The site on bacterial PRTRC system protein C posed a problem of mixed chemistry: leucines and prolines lay among charged and polar side chains, spread over helix, strand and loop. A nanobody had to cover the nonpolar parts without stranding polar groups away from water.

The target sequence was: MPALKTEVLLREFYYNAIRIPDPGPHLSVDQVRDLLTPRFPEIATASVQGPEDVGNALRYKFVRAIGEKG

The starting nanobody, numbered sequentially along its chain, was: EVQLVESGGGVVQPGGSLRLSCAASGFTSGVYIDYWYRQAAGIERELIAYILGYGTTGYVDSVKGRFTISRDNSENTMYLQMNSLRAEDTGLYYCARLEIILGPGSPTGPLSDHWGQGTLVTVSS

Predicted structure:
């Protein structure tokens, strides 16, 4: 019988169809989103969906704000 | 032909200050994180500070309040101001850049690490 895993789950990040590699555990999810702003300026106001447990990782999606942003 | 070149290391008394520089050239990615690491004899490199593209910074506890990371984008140069130096700060100091390569509609490629050659800091009484 395989031993139980007690390790922290990996993180997956997505913006649209683009998978964003996790730059490291020292960065929060919000910092990962903000890191992308030079490439995707609109992401600065994106919401964060997740985490979704996808088996071997926690998945986060950055979703562009539409309409009702402040 | 990416390069990172550290400078500014030297010998300093405890309580003294040094400012390290890291000049970057040849990089084309706009999504990256800059770091300072250090390595004392007989131990693995340790992260000491990082700076994101917007100037957000972070530090390990042992250097908080004493070290300041900064970047001058017009000179493509990162700095580490080290104040109140202690003997345990002695080591080889490396700058590093982690690039994130983003592709359209495909699984991401790997992260790309780049390292300088290091600059020696010696804190001795």
């Amino acid at each position: 019988m395989p031993a139980l895993k007690t390790e922290v789950l990996l993180r997956e990040f997505y913006y649209n169809a683009i998978r964003i590699p996790d730059p490291g555990p020292h960065l929060s999810v919000d910092q990962v989103r903000d890191l992308l702003t030079p490439r995707f300026p609109e992401i600065a106001t994106a919401s964060v969906q997740g985490p979704e447990d996808v088996g071997n990782a926690l998945r986060y999606k950055f979703v562009r704000a539409i309409g009702e942003k402040g | 032909e990416v390069q990172l070149v550290e400078s500014g290391g030297g010998v300093v008394q405890p309580g003294g200050s040094l400012r390290l520089s890291c000049a970057a050239s040849g990089f084309t990615s706009g999504v990256y994180i800059d770091y300072w690491y250090r390595q004392a004899a007989g131990i693995e490199r340790e992260l000491i500070a990082y700076i994101l593209g917007y100037g957000t910074t972070g530090y390990v506890d042992s250097v908080k309040g004493r070290f300041t990371i900064s970047r001058d984008n017009s000179e493509n140069t990162m700095y580490l101001q080290m104040n109140s130096l202690r003997a345990e700060d002695t080591g080889l100091y490396y700058c590093a850049r982690l690039e994130i390569i983003l592709g359209p509609g495909s699984p991401t490629g790997p992260l790309s690490d780049h390292w300088g050659q290091g600059t020696l800091v010696t804190v001795s009484s």

All structures, and every verdict on binding, were computed rather than measured. Each variant was made from the best design so far, the parent, and compared with it.

With Y54R, in CDR2, the predicted grip on the target neither tightened nor loosened. Tyrosine had rested against target Thr37 and Pro38, whereas arginine kept only Thr37, suggesting that the ring brought little net benefit. The parent stayed.

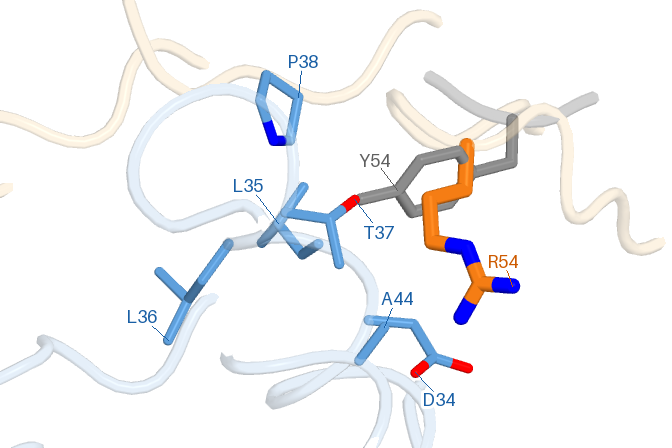
Y54R near target Thr37 and Pro38, with the old side chain gray, the new one orange and target residues blue. Throughout, dashed lines are the polar contacts of just the one model drawn; the text follows the consensus of the predictions, so the two can differ.

Against the parent, V31W in CDR1 lowered predicted affinity sharply. Valine had nestled against target Leu35, but the tryptophan variant could not be placed reliably. The indole was probably too large for the space.

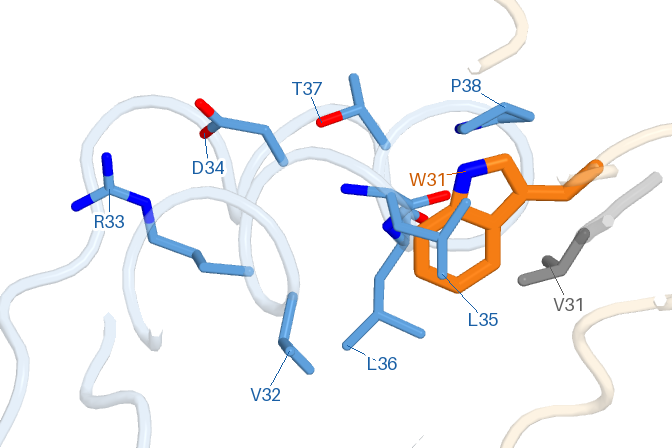
V31W laid onto the parent's pose, near target Asp34, Leu35 and Leu36.

Edited by Y54S in CDR2, the binder was expected to bind more strongly, and this became the parent. Serine only grazed target Asp34, Thr37 and Pro38, while binder Val31 gained contact with target Arg39. Since the long arginine had not helped, a small residue may have let the neighbouring loops settle closer.

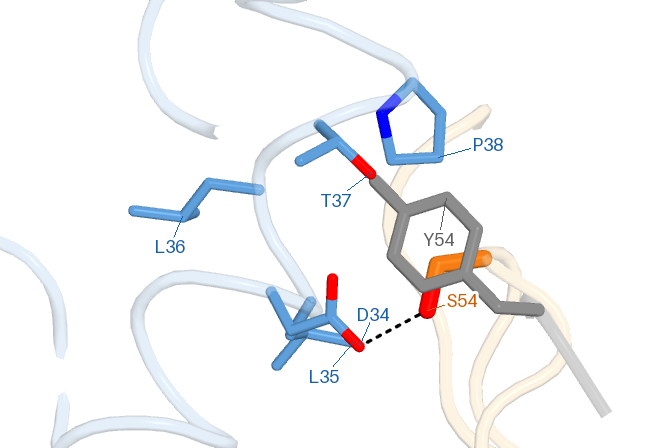
Y54S beside target Asp34, Thr37 and Pro38.

On this prediction, P110R in CDR3 made binding stronger, and it was carried forward. Proline had made no lasting contact, and arginine merely brushed target Pro21. However, binder Pro107 and Gly109 gained main-chain hydrogen bonds to the backbone of target Arg19, although binder Tyr50 lost a hydrogen bond to target Gln31. Removing proline's constraint may have freed the loop to pair with the target strand.

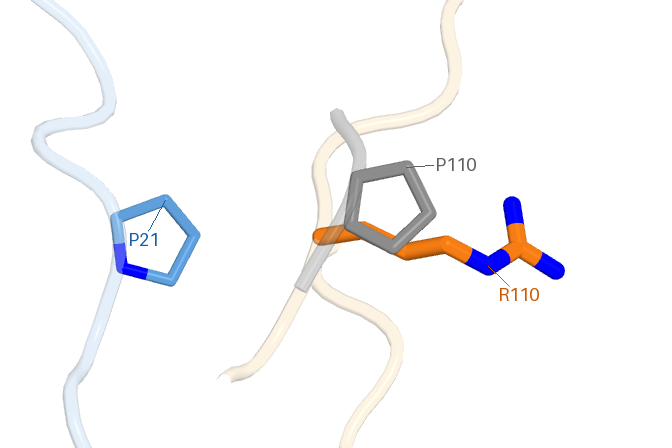
P110R beside target Pro21.

With G109L in CDR3, modelled binding dropped. Leucine kept glycine's backbone bond to target Arg19 and added contacts with Ile18 and Pro21, but binder Ile100 and Leu102 lost target Pro21 and Phe40, respectively. The new side chain apparently displaced more useful packing.

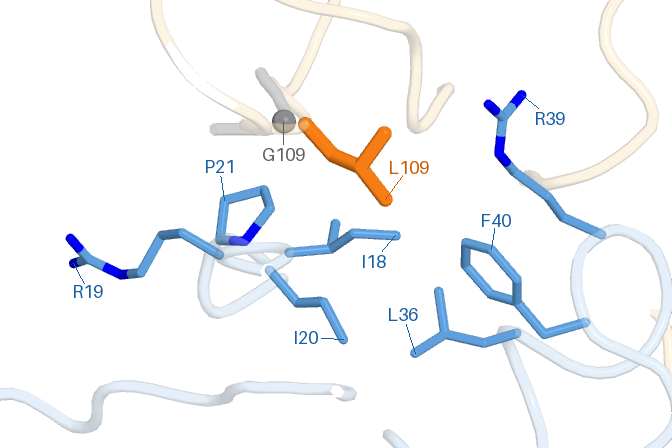
G109L among target Ile18, Arg19, Pro21 and Phe40.

The computed grip of the CDR1 variant Y32I matched the parent's. Both side chains only skimmed target Leu35, so the ring seemed dispensable. Binder Leu47 reached target His26 and binder Tyr50 regained its hydrogen bond, without net gain, and the substitution was not kept.

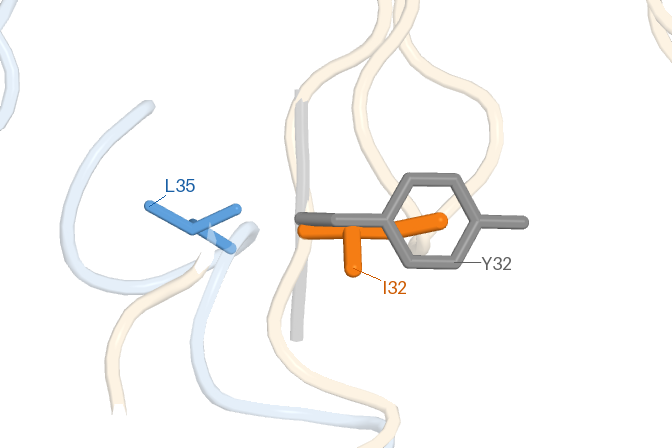
Y32I beside target Leu35.

Relative to the parent, T56R in CDR2 lowered predicted affinity. Threonine and arginine each made only glancing contact with target Gln31, and binder Ser54 even gained a hydrogen bond to target Asp34. The contacts did not explain the loss.

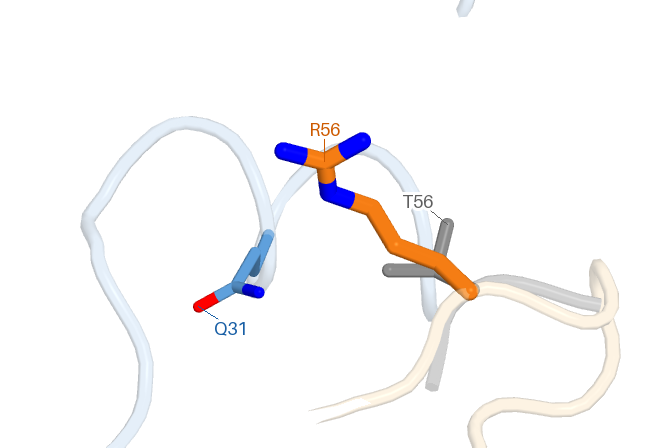
T56R beside target Gln31.

Carrying V31K in CDR1, the binder was expected to bind far less strongly. Valine had lain against target Leu35 and Arg39, and with lysine no trustworthy arrangement emerged. A positive charge would suit neither neighbour, and together with tryptophan this pointed to a need for a compact, nonpolar residue.

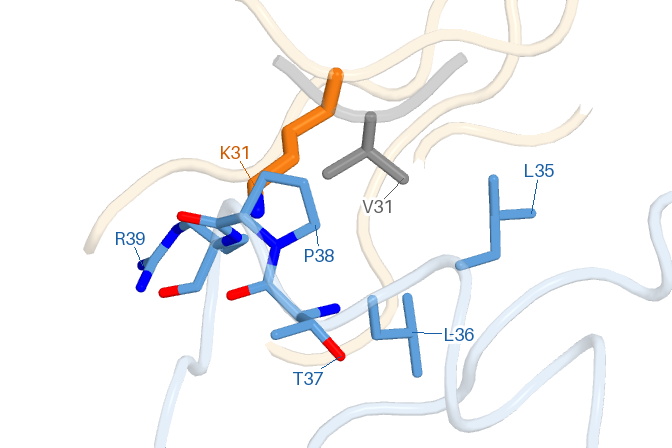
V31K laid onto the parent's pose, near target Leu35 and Arg39.

By the calculation, L102E in CDR3 made binding weaker. Leucine had covered target Arg39 and Phe40. Glutamate formed a salt bridge with that arginine but gave up the phenylalanine, and binder Ile100 lost target Leu35. The ion pair probably could not repay the lost hydrophobic contact and the cost of desolvating a carboxylate.

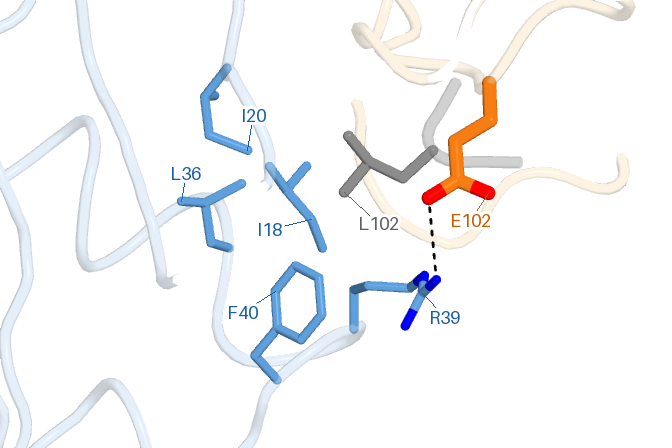
L102E near target Arg39 and Phe40.

When R110Y was tried in CDR3, modelled binding held steady, so arginine stayed. Tyrosine, like arginine, hardly reached target Pro21. That two such different residues served equally suggested that the earlier gain came from losing proline rather than adding charge.

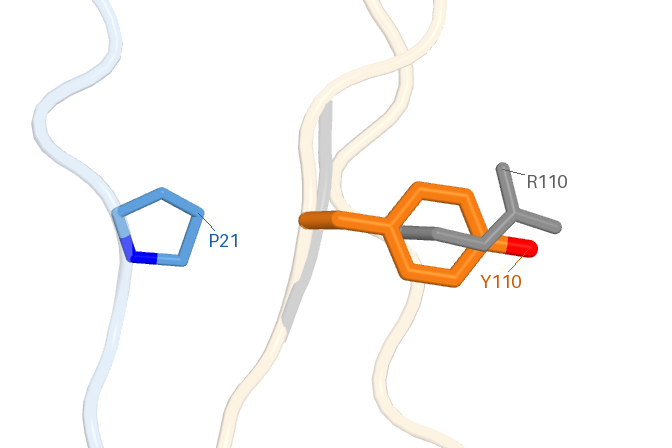
R110Y beside target Pro21.

The predicted grip of the CDR1 variant I33F loosened greatly. Isoleucine had fitted among target Pro23, Leu27 and Leu35, and phenylalanine retained only the leucines. Binder Tyr35 also lost both its packing and its hydrogen bond with target His26, which gains at binder Leu47 and Tyr50 did not offset. The larger ring seemed to wedge this patch apart.

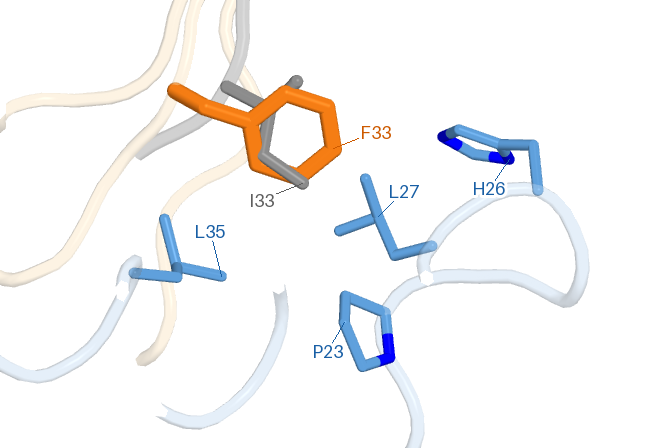
I33F among target Pro23, His26, Leu27 and Leu35.

With the parent as baseline, L98Y in CDR3 lowered computed affinity. Leucine had leaned on target Pro23, whereas tyrosine found no stable partner. A flat, rigid ring presumably could not follow the same path as the branched aliphatic chain.

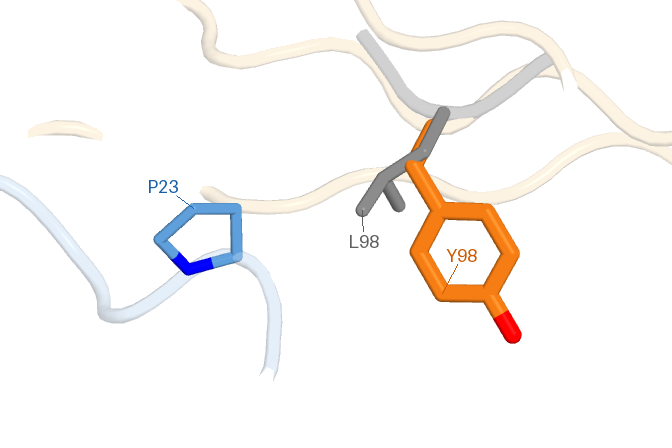
L98Y beside target Pro23.

With T108S in CDR3, the binder was expected to bind about as strongly, and the parent was retained. Threonine's packing against target Arg19 gave way to a hydrogen bond from serine, and binder Leu47 picked up target His26. It looked like an even trade.

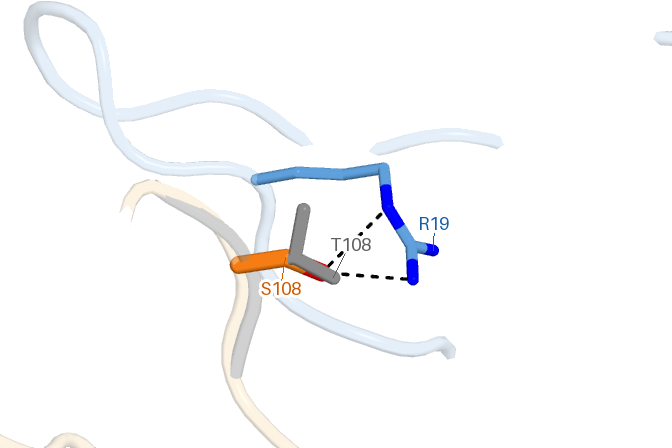
T108S beside target Arg19.

In the prediction, I100F in CDR3 left binding essentially no different. Isoleucine had contacted target Pro21 and Leu35, while phenylalanine reached Ile20, Pro21 and Leu36. Binder Val31 and Leu47 gained contacts, but binder Leu102 lost target Phe40. The ring appeared to redistribute packing without improving it, and isoleucine stayed.

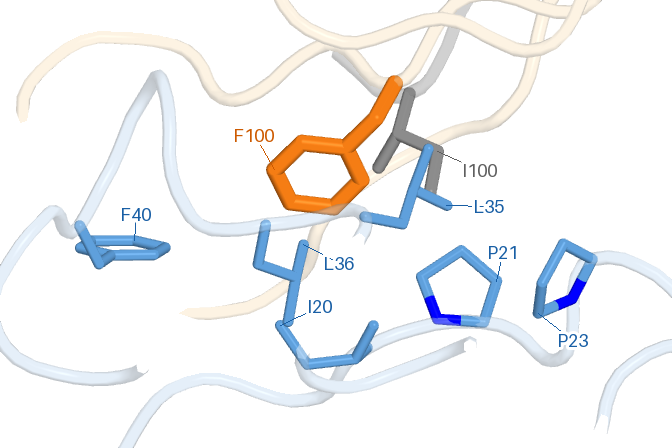
I100F among target Ile20, Pro21, Leu35 and Leu36.

On trying G30D in CDR1, modelled binding rose, and this variant became the parent. Glycine had scarcely met target Pro38, whereas aspartate sat against it. Binder Leu47 gained target His26 and binder Tyr50 bonded to target Gln31, though binder Ile100 lost target Leu35. The fuller contact with the proline may have helped, as might attraction to nearby target Arg39, although no salt bridge appeared.

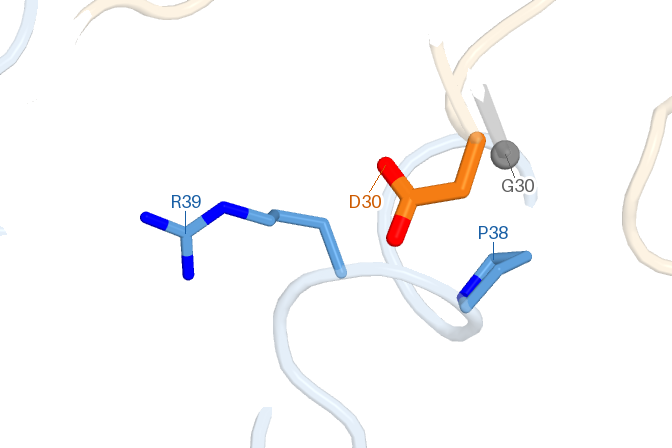
G30D near target Pro38 and Arg39.

The computed grip of the CDR3 variant P107G was neither tighter nor looser, so proline remained. Glycine kept the backbone bond to target Arg19 and added one to Ala17, which binder Ser106 also contacted. Greater loop flexibility may have cancelled those gains.

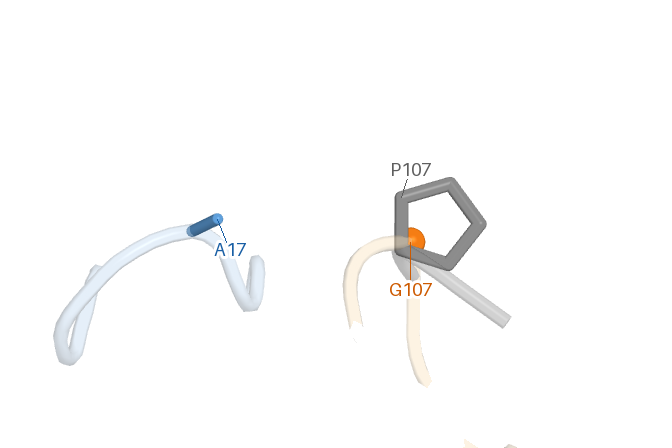
P107G beside target Ala17.

Compared with the parent, Y50H in CDR2 lowered predicted affinity. Tyrosine had spanned target His26 and Leu27 and hydrogen-bonded to Gln31, but histidine held only Leu27. The smaller, more polar ring probably lacked the reach to do both jobs.

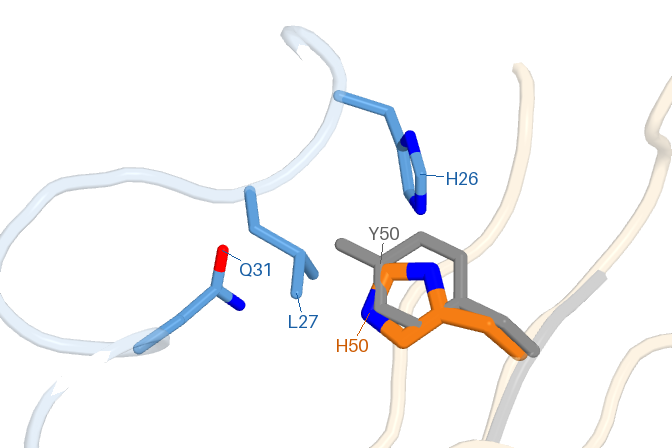
Y50H near target His26, Leu27 and Gln31.

Given P107F in CDR3, the binder was expected to bind about as strongly as before, and the parent stood. Phenylalanine preserved the backbone bond to target Arg19 and added nothing. With proline, glycine and phenylalanine all comparable, this position seemed to work through its main chain.

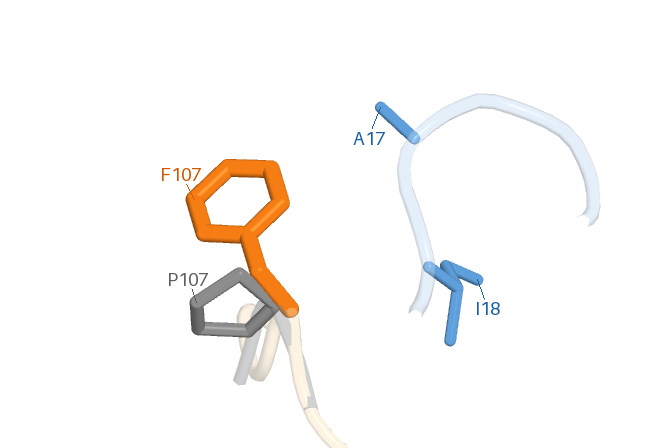
P107F near target Ala17 and Ile18.

As modelled, L52P in CDR2 made no real difference to binding and was not adopted. Leucine had lain across target Leu27, Gln31 and Leu35, while proline just brushed Leu35. Binder Leu47 also lost target His26, and binder Tyr50 its hydrogen bond. The contacts did not explain why so much loss was tolerated.

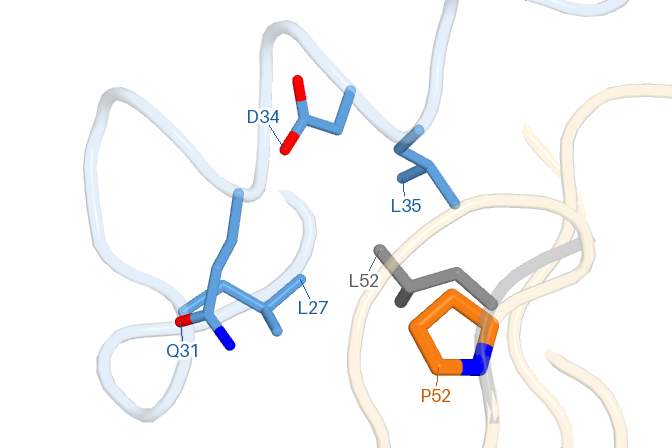
L52P near target Leu27, Gln31 and Leu35.

The best design of the series was G30D+Y54S+P110R, which ranked far above the start in predicted binding and had a confidently modelled interface.

Its sequence was: EVQLVESGGGVVQPGGSLRLSCAASGFTSDVYIDYWYRQAAGIERELIAYILGSGTTGYVDSVKGRFTISRDNSENTMYLQMNSLRAEDTGLYYCARLEIILGPGSPTGRLSDHWGQGTLVTVSS

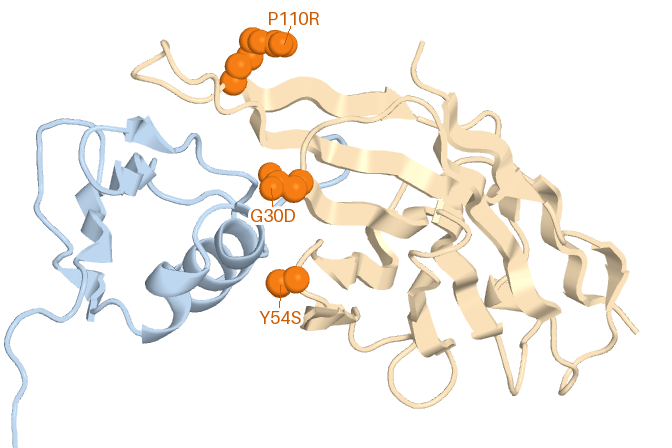
The whole final complex, with the target pale blue, the binder pale orange and the side chains of G30D+Y54S+P110R as orange spheres.

The predictions favored closely fitted aliphatic side chains at the heart of the interface: binder Val31 on target Leu35 and Arg39, binder Ile33 among target Pro23, Leu27 and Leu35, binder Leu98 on target Pro23, and binder Leu102 on target Arg39 and Phe40. Beside them, binder Tyr35 and Tyr50 supplied aromatic packing and hydrogen bonds around target His26 and Gln31. The nanobody's framework residues Tyr37 and Trp115 covered the target's N-terminus, though their importance went untested.

Around that core, the models preferred a binder with aspartate at 30, a small residue at 54 and something other than proline at 110, with the CDR3 backbone paired to target Arg19. Binder positions 32, 52, 100, 107 and 108 tolerated the substitutions tried. The changes to avoid were, above all, bulk or positive charge at 31 and an aromatic ring at 33, followed by tyrosine at 98, glutamate at 102, leucine at 109, histidine at 50 and arginine at 56.